The binder covers a patch on a phosphoribosyltransferase domain-containing protein from Catenovulum: a strand and a helix near the N-terminus, and a loop near the C-terminus. Acidic and polar side chains mix with leucines on the strand and helix, while the loop offers a glutamate, valines, lysines and accessible backbone.

Target sequence: MSSSKLVISWDEFHLHTRQLASQLKSIENITGIVAVTRGGIIPTGIITSELNIRLIDTVCVSSYDKNNQQAEINLLKYPNHDGDGWLFIEDLVDSGNTIRFLKQHFPKAIFACVYAKPNGVCQTDYFVEKVKQDSWIQLPWEI

Starting minibinder, 78 residues: MERYKVKWEFRNGQVWIYVYREGKLFDHIGSEDTLEEAIEAVRKYLKSDRFKALSEEEKREVKKAARKALKELEEAAQ

In silico complex, binder last:
């Protein structure tokens, strides 16, 4: 018990993501949804259907430099707006570094995550479940 | 066999609480850090819009299942 990997099934993930979508229905004037790739892609598919929002974009970030070492966060592909009216979706917020970085570029964006760890929970505007910081979370599309 | 069950387990250092309908996941009440918080989460669920949207028969069934879970949680919390 306790020290093993936290494995999330497809059924659990689907249920949690629909609960996130339910929270997001209270937000007025959503123009579109941005998936924070890669983890945000699958939850975005569910959320856009639940909210009946068709305008979907992505933002692509990387945490590696040219020497393949973990370094600063880089934007690989990004939307051309300041985030006003846009909802950004992640599967999990861990340290909050990605969201903190994205807020510099999209200061008016709303951020939502399916799962949140304590160190990153303050960076997201919405989440479904808080999990322990030291969890090894395996989402259903991961091997 | 009961159509609805409320199940909880200690998982990853938290109390995870689900509602099952006919053996399948139906709703997620919460993942709470303590048994006391889990008890409160179940009580809040019984006042939630998701619960209130159920038919009267289903409300009785879910409430019965939730009360069984509350009893188990309260006993575990001592």
């Amino acid at each position: 018990m306790s020290s093993s990997k936290l494995v999330i099934s497809w059924d659990e993930f689907h249920l949690h993501t629909r609960q996130l979508a339910s929270q997001l229905k209270s937000i007025e004037n959503i123009t579109g949804i941005v998936a924070v790739t890669r983890g945000g892609i699958i939850p975005t598919g569910i959320i856009t259907s639940e909210l009946n929002i068709r305008l979907i974009d992505t933002v692509c970030v990387s945490s590696y430099d040219k020497n393949n070492q973990q370094a600063e966060i880089n934007l690989l592909k990004y939307p051309n707006h300041d985030g006003d009216g846009w909802l950004f979706i992640e599967d999990l917020v861990d340290s909050g570094n990605t969201i903190r970085f994205l807020k510099q570029h999209f200061p008016k964006a709303i951020f939502a995550c399916v799962y949140a760890k304590p160190n990153g929970v303050c960076q997201t505007d919405y989440f479904v479940e808080k999990v322990k910081q030291d969890s090894w979370i395996q989402l259903p599309w991961e091997i | 066999m009961e159509r609805y069950k409320v199940k909880w387990e200690f998982r990853n250092g938290q109390v995870w609480i689900y509602v099952y309908r006919e053996g399948k996941l139906f709703d997620h009440i919460g993942s709470e850090d303590t048994l006391e918080e889990a008890i409160e989460a179940v009580r809040k669920y019984l006042k939630s819009d998701r619960f209130k949207a159920l038919s009267e028969e289903e409300k009785r069934e879910v409430k019965k299942a939730a009360r069984k879970a509350l009893k188990e949680l309260e006993e575990a919390a001592q």

All structures and binding changes here come from a computational model judging predicted interfaces, not from measurements.

## Mutant 1: N12→A/Q14→F/S31→N

Problem: Is N12→A/Q14→F/S31→N a good or bad idea for binding?

Solution: A good idea; predicted affinity rises over the starting design, making this the running best. Binder loop residue 12 keeps touching target L6 but loses its hydrogen bond to S135. On the second strand, F14 trades a hydrogen bond to the target's K130 backbone for packing against K130, V131 and K132. On the third, N31 bonds to that backbone while keeping serine's bonds to target E129. The swaps arrive together, so this comparison credits none individually.

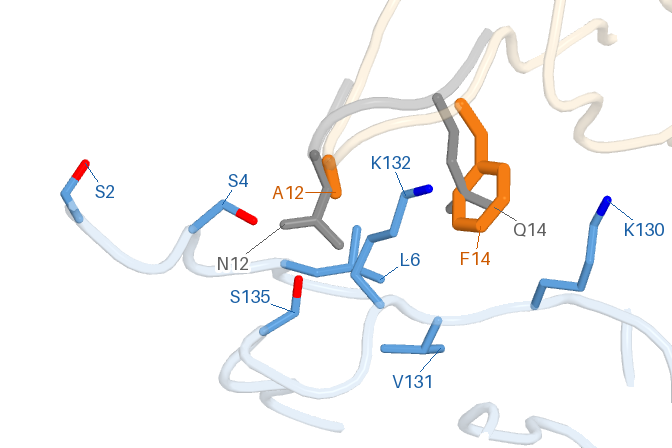
N12→A and Q14→F near target L6, K130, V131, K132 and S135, with old side chains gray, new ones orange and target residues blue. Dashes in these pictures mark polar contacts in a single prediction; the text follows the consensus of the predictions, so the two can differ.

## Mutant 2: K44→R

Problem: Is it correct to say that K44→R outperforms the running best?

Solution: No, predicted performance is on par, and K44 stays. This position in the binder's first helix makes no lasting target contact with either positive side chain.

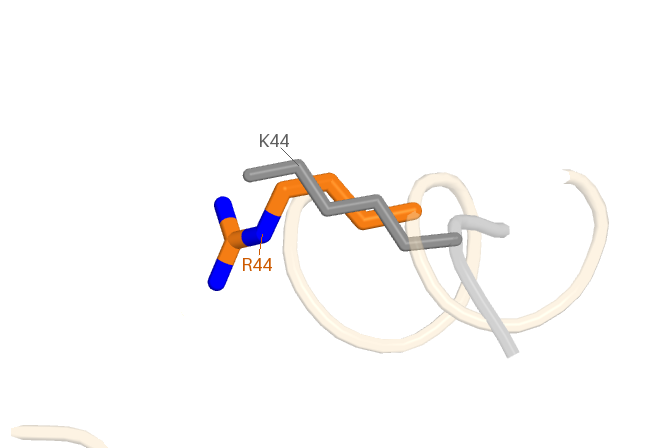
K44→R, with no target residue close enough to draw.

## Mutant 3: N31→S

Problem: Does N31→S push affinity up or down?

Solution: Sharply down, by prediction, so N31 stays. Asparagine bonds to target E129 and the K130 backbone, whereas the serine mutant cannot be placed reliably. The shorter serine may not span both partners. The starting design accommodates serine, so its cost seems to depend on the swaps at binder positions 12 and 14.

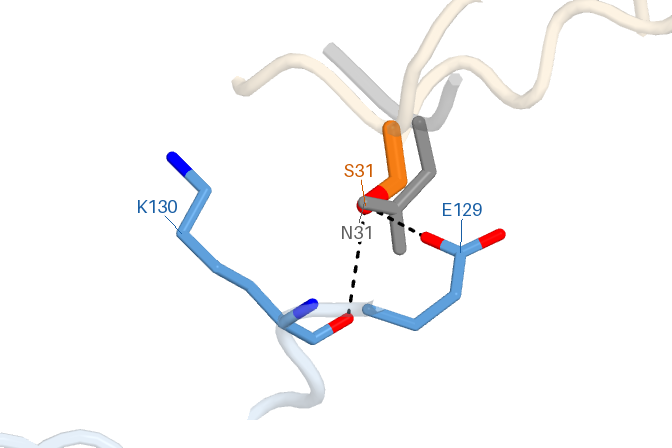
N31→S beside target E129 and K130.

## Mutant 4: R43→K

Problem: What about R43→K: good idea or bad?

Solution: Neither, really. Modelled binding holds steady, and R43 remains. Neither arginine nor lysine engages the target consistently from this site in the binder's first helix.

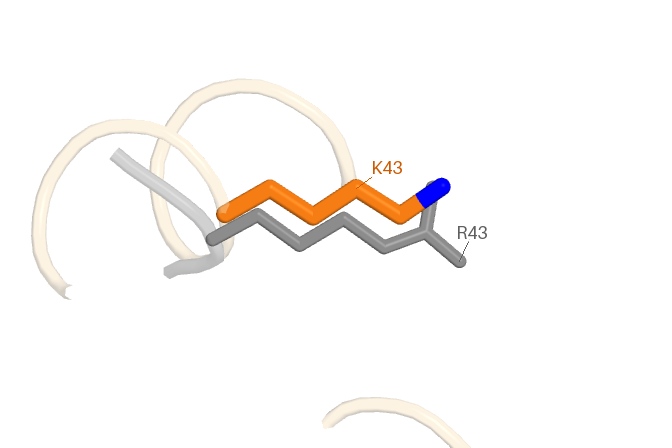
R43→K, with no target residue within drawing range.

## Mutant 5: E9→F

Problem: Does E9→F outperform the running best?

Solution: It does in the prediction, and F9 is carried forward. Neither residue at this first-strand position holds a target contact, though binder H28 gains a hydrogen bond to target Q19. Phenylalanine generally suits strands and might steady the binder's sheet, but the contacts do not establish a cause.

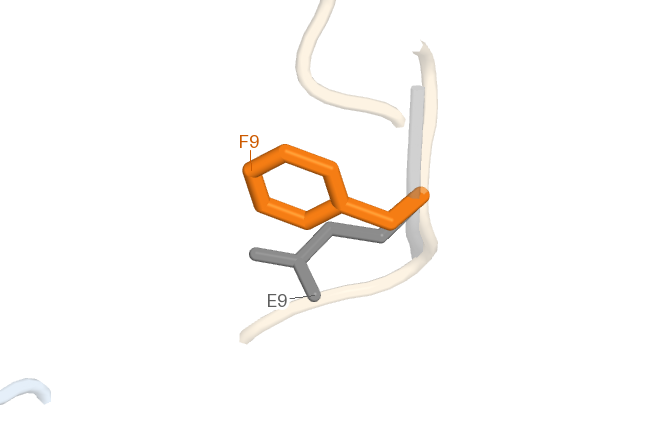
E9→F, with no target residue near enough to show.

## Mutant 6: N31→W

Problem: Which way does N31→W move affinity?

Solution: Far down, the model predicts, and N31 is retained. Tryptophan still bonds to the target's K130 backbone and also reaches target L6, I8, H16, Y115 and V131. However, binder R11 loses target L6 and V7, and binder F14 loses target K130. The bulky ring may make room for itself by displacing other parts of the interface.

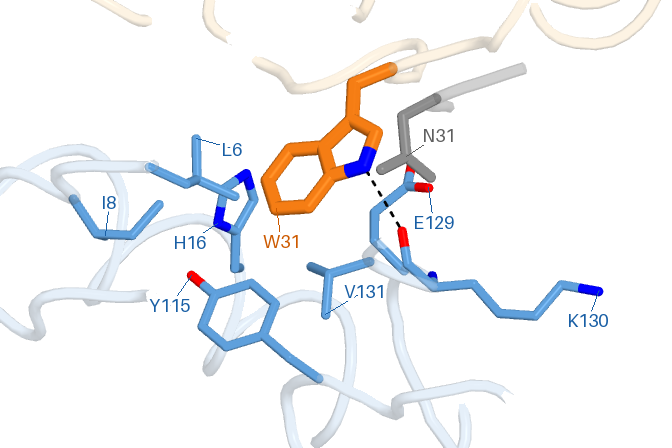
N31→W among target L6, I8, H16, Y115, E129, K130 and V131.

## Mutant 7: Y18→W/L25→Y/F26→Y

Problem: Is Y18→W/L25→Y/F26→Y a good or bad idea?

Solution: A bad idea; predicted binding drops steeply, and none is kept. In the running best, second-strand Y18 hydrogen-bonds to target E12 and H16. On the third strand, L25 rests against target D11, E12 and L15, while F26 only grazes L15. The mutant has no dependable placement. Larger side chains may crowd the target helix, but no single swap can be blamed.

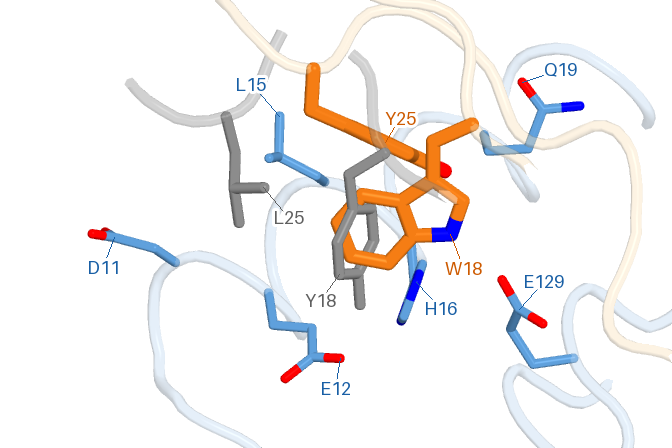
L25→Y and Y18→W near target D11, E12, L15, H16, Q19 and E129.

## Mutant 8: H28→R

Problem: Is it fair to say that H28→R beats the running best?

Solution: Yes, it is predicted to bind better and takes over. On the third strand, histidine touches target L15 and H16 and hydrogen-bonds to Q19 and E129. Arginine gives up the first two, keeps a Q19 bond, reaches target V128 and forms a salt bridge with E129. That charge pairing plausibly outweighs the hydrogen bond to E129 that binder N31 loses.

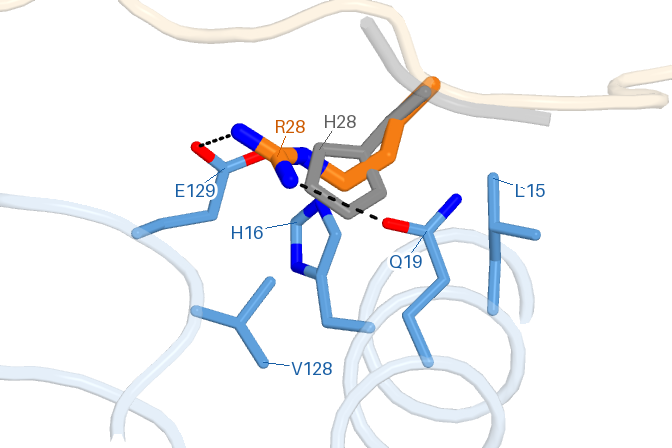
H28→R beside target L15, H16, Q19, V128 and E129.

## Mutant 9: W16→H

Problem: Does W16→H send the binder's affinity up or down?

Solution: Up, as computed, giving a new running best. On the second strand, tryptophan lies against target L6 and E129, whereas histidine hydrogen-bonds to E129. Binder R28 now also touches target L15 and H16, although backbone-mediated bonds from binder R11 to target V7 and binder N31 to target E129 disappear. A compact polar ring may suit the glutamate better and let neighbors settle closer.

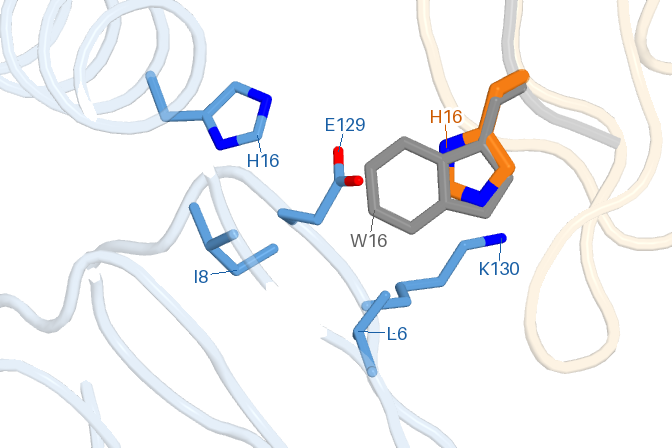
Binder W16→H near target L6, I8, H16, E129 and K130.

## Mutant 10: F14→L

Problem: Is F14→L a good or bad move for binding?

Solution: Neither; expected binding is about the same, so F14 stays. Leucine keeps this second-strand site against target K130 and K132 but loses V131. Binder N31 regains a hydrogen bond to target E129, and binder E32 forms a salt bridge with target K130, perhaps compensating.

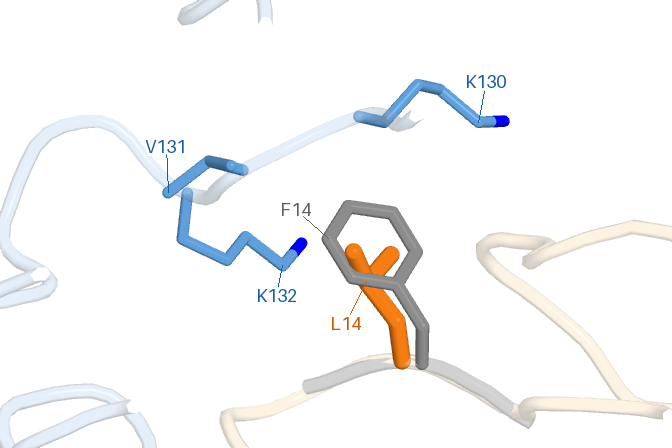
F14→L against target K130, V131 and K132.

## Mutant 11: N31→S

Problem: With F9, H16 and R28 now in the binder, does N31→S outperform the running best?

Solution: No, it is predicted to underperform by a wide margin and is set aside. Third-strand N31 nestles against target E129 and K130 and bonds to the latter's backbone. Serine again yields no trustworthy bound arrangement, suggesting that the amide's reach still matters.

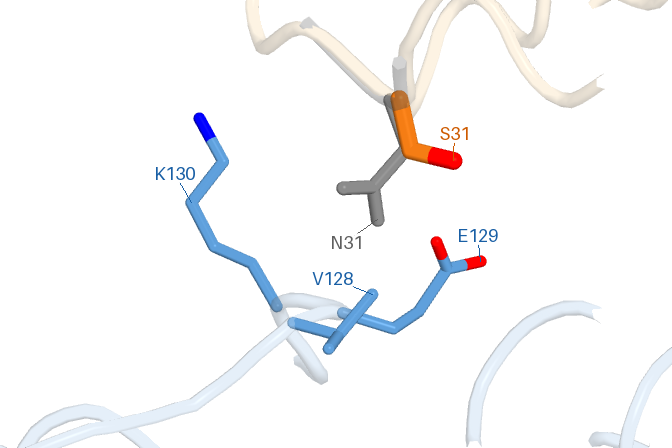
N31→S laid onto the earlier design's pose, beside target V128, E129 and K130.

## Mutant 12: N31→R

Problem: Would N31→R raise or lower affinity?

Solution: Lower it greatly, according to the model, so N31 remains. Arginine could in principle pair with target E129, which asparagine touches, yet no convincing complex emerges. Together with serine and tryptophan, this suggests a site needing both moderate size and suitable hydrogen-bond geometry.

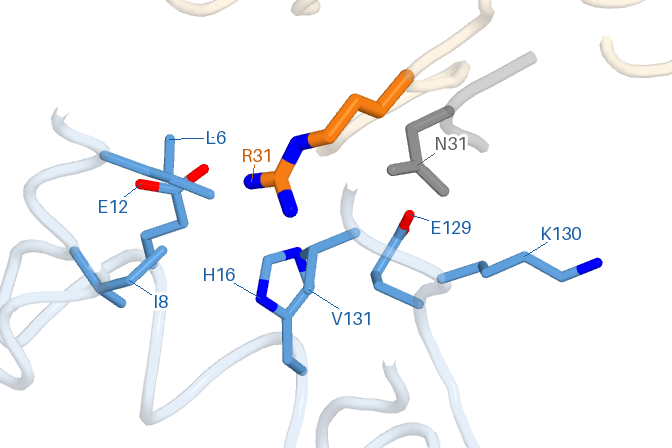
N31→R among target L6, I8, E12, H16, E129, K130 and V131.

## Mutant 13: Y18→F

Problem: And Y18→F, good idea or bad?

Solution: Bad; computed binding falls a long way, and Y18 stays. This second-strand swap removes only the hydroxyl that bonds to target E12 and H16, and the binder's placement becomes uncertain. A ring able to cover target E12 and L15 is apparently insufficient without those bonds.

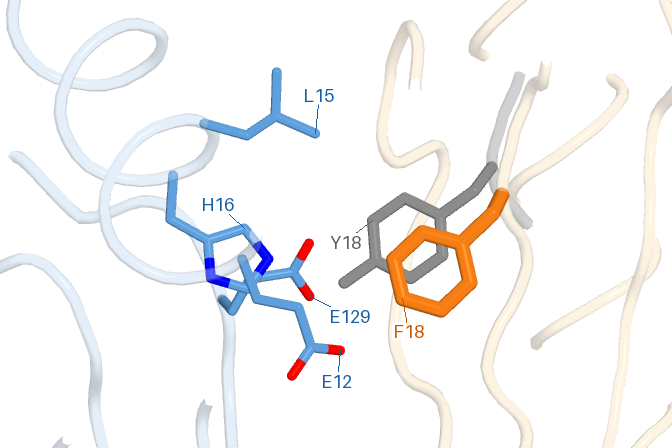
Y18→F near target E12, L15, H16 and E129.

## Mutant 14: H16→R

Problem: Can the binder's H16→R be said to surpass the running best?

Solution: No, predicted binding is far weaker, and histidine is kept. It hydrogen-bonds to target E129 from the second strand, while the arginine mutant finds no reliable fit. Since tryptophan is also accommodated here, a ring may suit this spot better than a long, flexible chain, despite arginine's complementary charge.

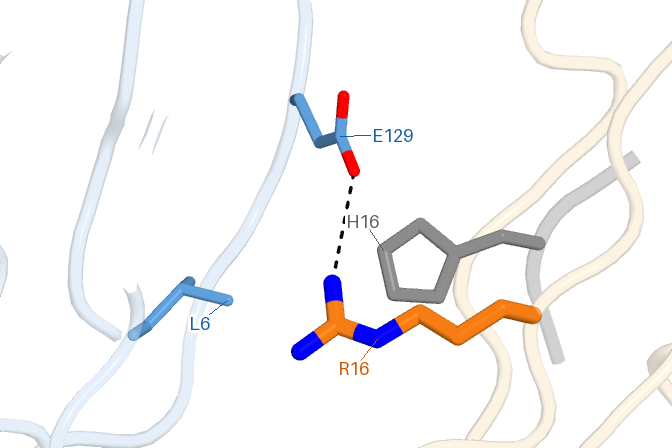
Binder H16→R beside target L6 and E129.

## Mutant 15: A12→G/F14→L/N31→S

Problem: Does A12→G/F14→L/N31→S take affinity up or down?

Solution: Steeply down in the prediction, leaving the running best unchanged. Beforehand, binder A12 touches target L6, while F14 and N31 cover target E129 through K132; afterward, the contacts are too uncertain to read. N31→S alone causes a large predicted loss and F14→L alone changes little, so serine could account for the result. Glycine's share is unknown.

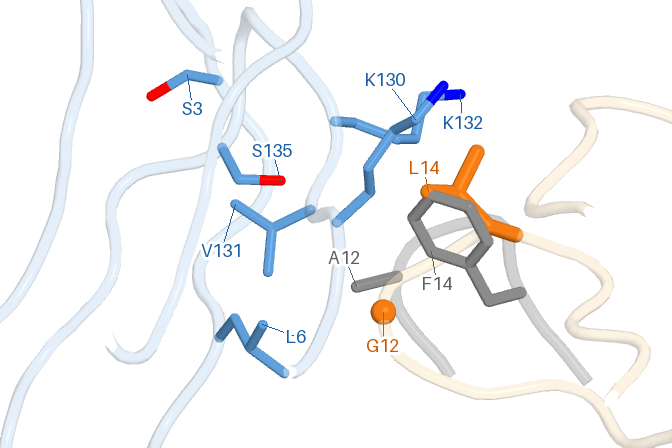
F14→L and A12→G near target S3, L6, K130, V131, K132 and S135.

## Mutant 16: R28→H

Problem: Is R28→H a good or bad idea for binding?

Solution: A bad one; modelled affinity drops heavily, so R28 stays. From the third strand, histidine still touches target L15, H16 and Q19, but it loses V128 and replaces the E129 salt bridge with a hydrogen bond. As in the opposite swap, arginine's length and charge appear to matter.

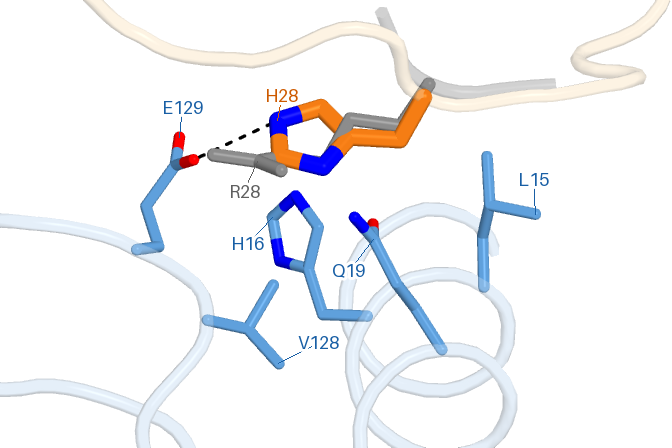
R28→H beside target L15, H16, Q19, V128 and E129.

## What the target favors

The overall best carries E9→F/N12→A/Q14→F/W16→H/H28→R/S31→N. It is predicted to bind far better than the start, with a confidently modelled interface.

Final sequence: MERYKVKWFFRAGFVHIYVYREGKLFDRIGNEDTLEEAIEAVRKYLKSDRFKALSEEEKREVKKAARKALKELEEAAQ

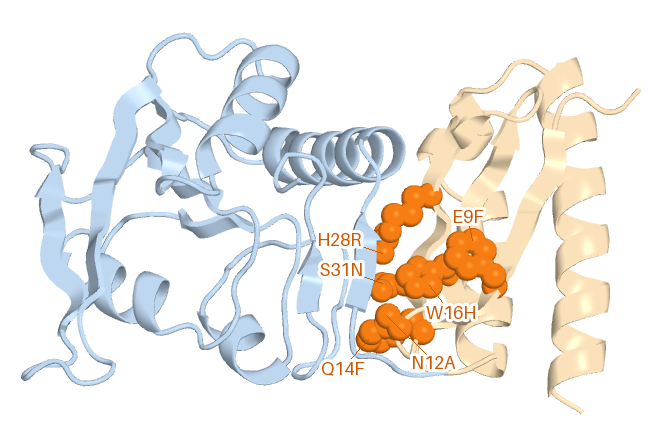
The final complex, with the target pale blue, the binder pale orange and side chains that differ from the start as orange spheres.

The predictions favor well-fitted polar groups at the center of the interface. Binder position 18 prefers tyrosine, whose hydroxyl meets target E12 and H16. Position 28 prefers arginine, linking the target helix to V128 and E129. Histidine at binder 16 supplies a compact partner for target E129, and asparagine at 31 reaches the target's K130 backbone.

Around these, binder R11 and A12 cover target L6, binder L25 and D27 meet the target helix, and binder D33 pairs with target K130 and K132, though none is tested alone. Binder position 14 accepts either phenylalanine or leucine, and phenylalanine at 9 helps without steady contact. Conservative swaps at 43 and 44 change little.

The predictions argue against serine, tryptophan or arginine at 31, arginine at 16, histidine at 28, removing the hydroxyl at 18, and enlarging 18, 25 and 26 together. Extra contact or complementary charge seems to help only where the side chain fits.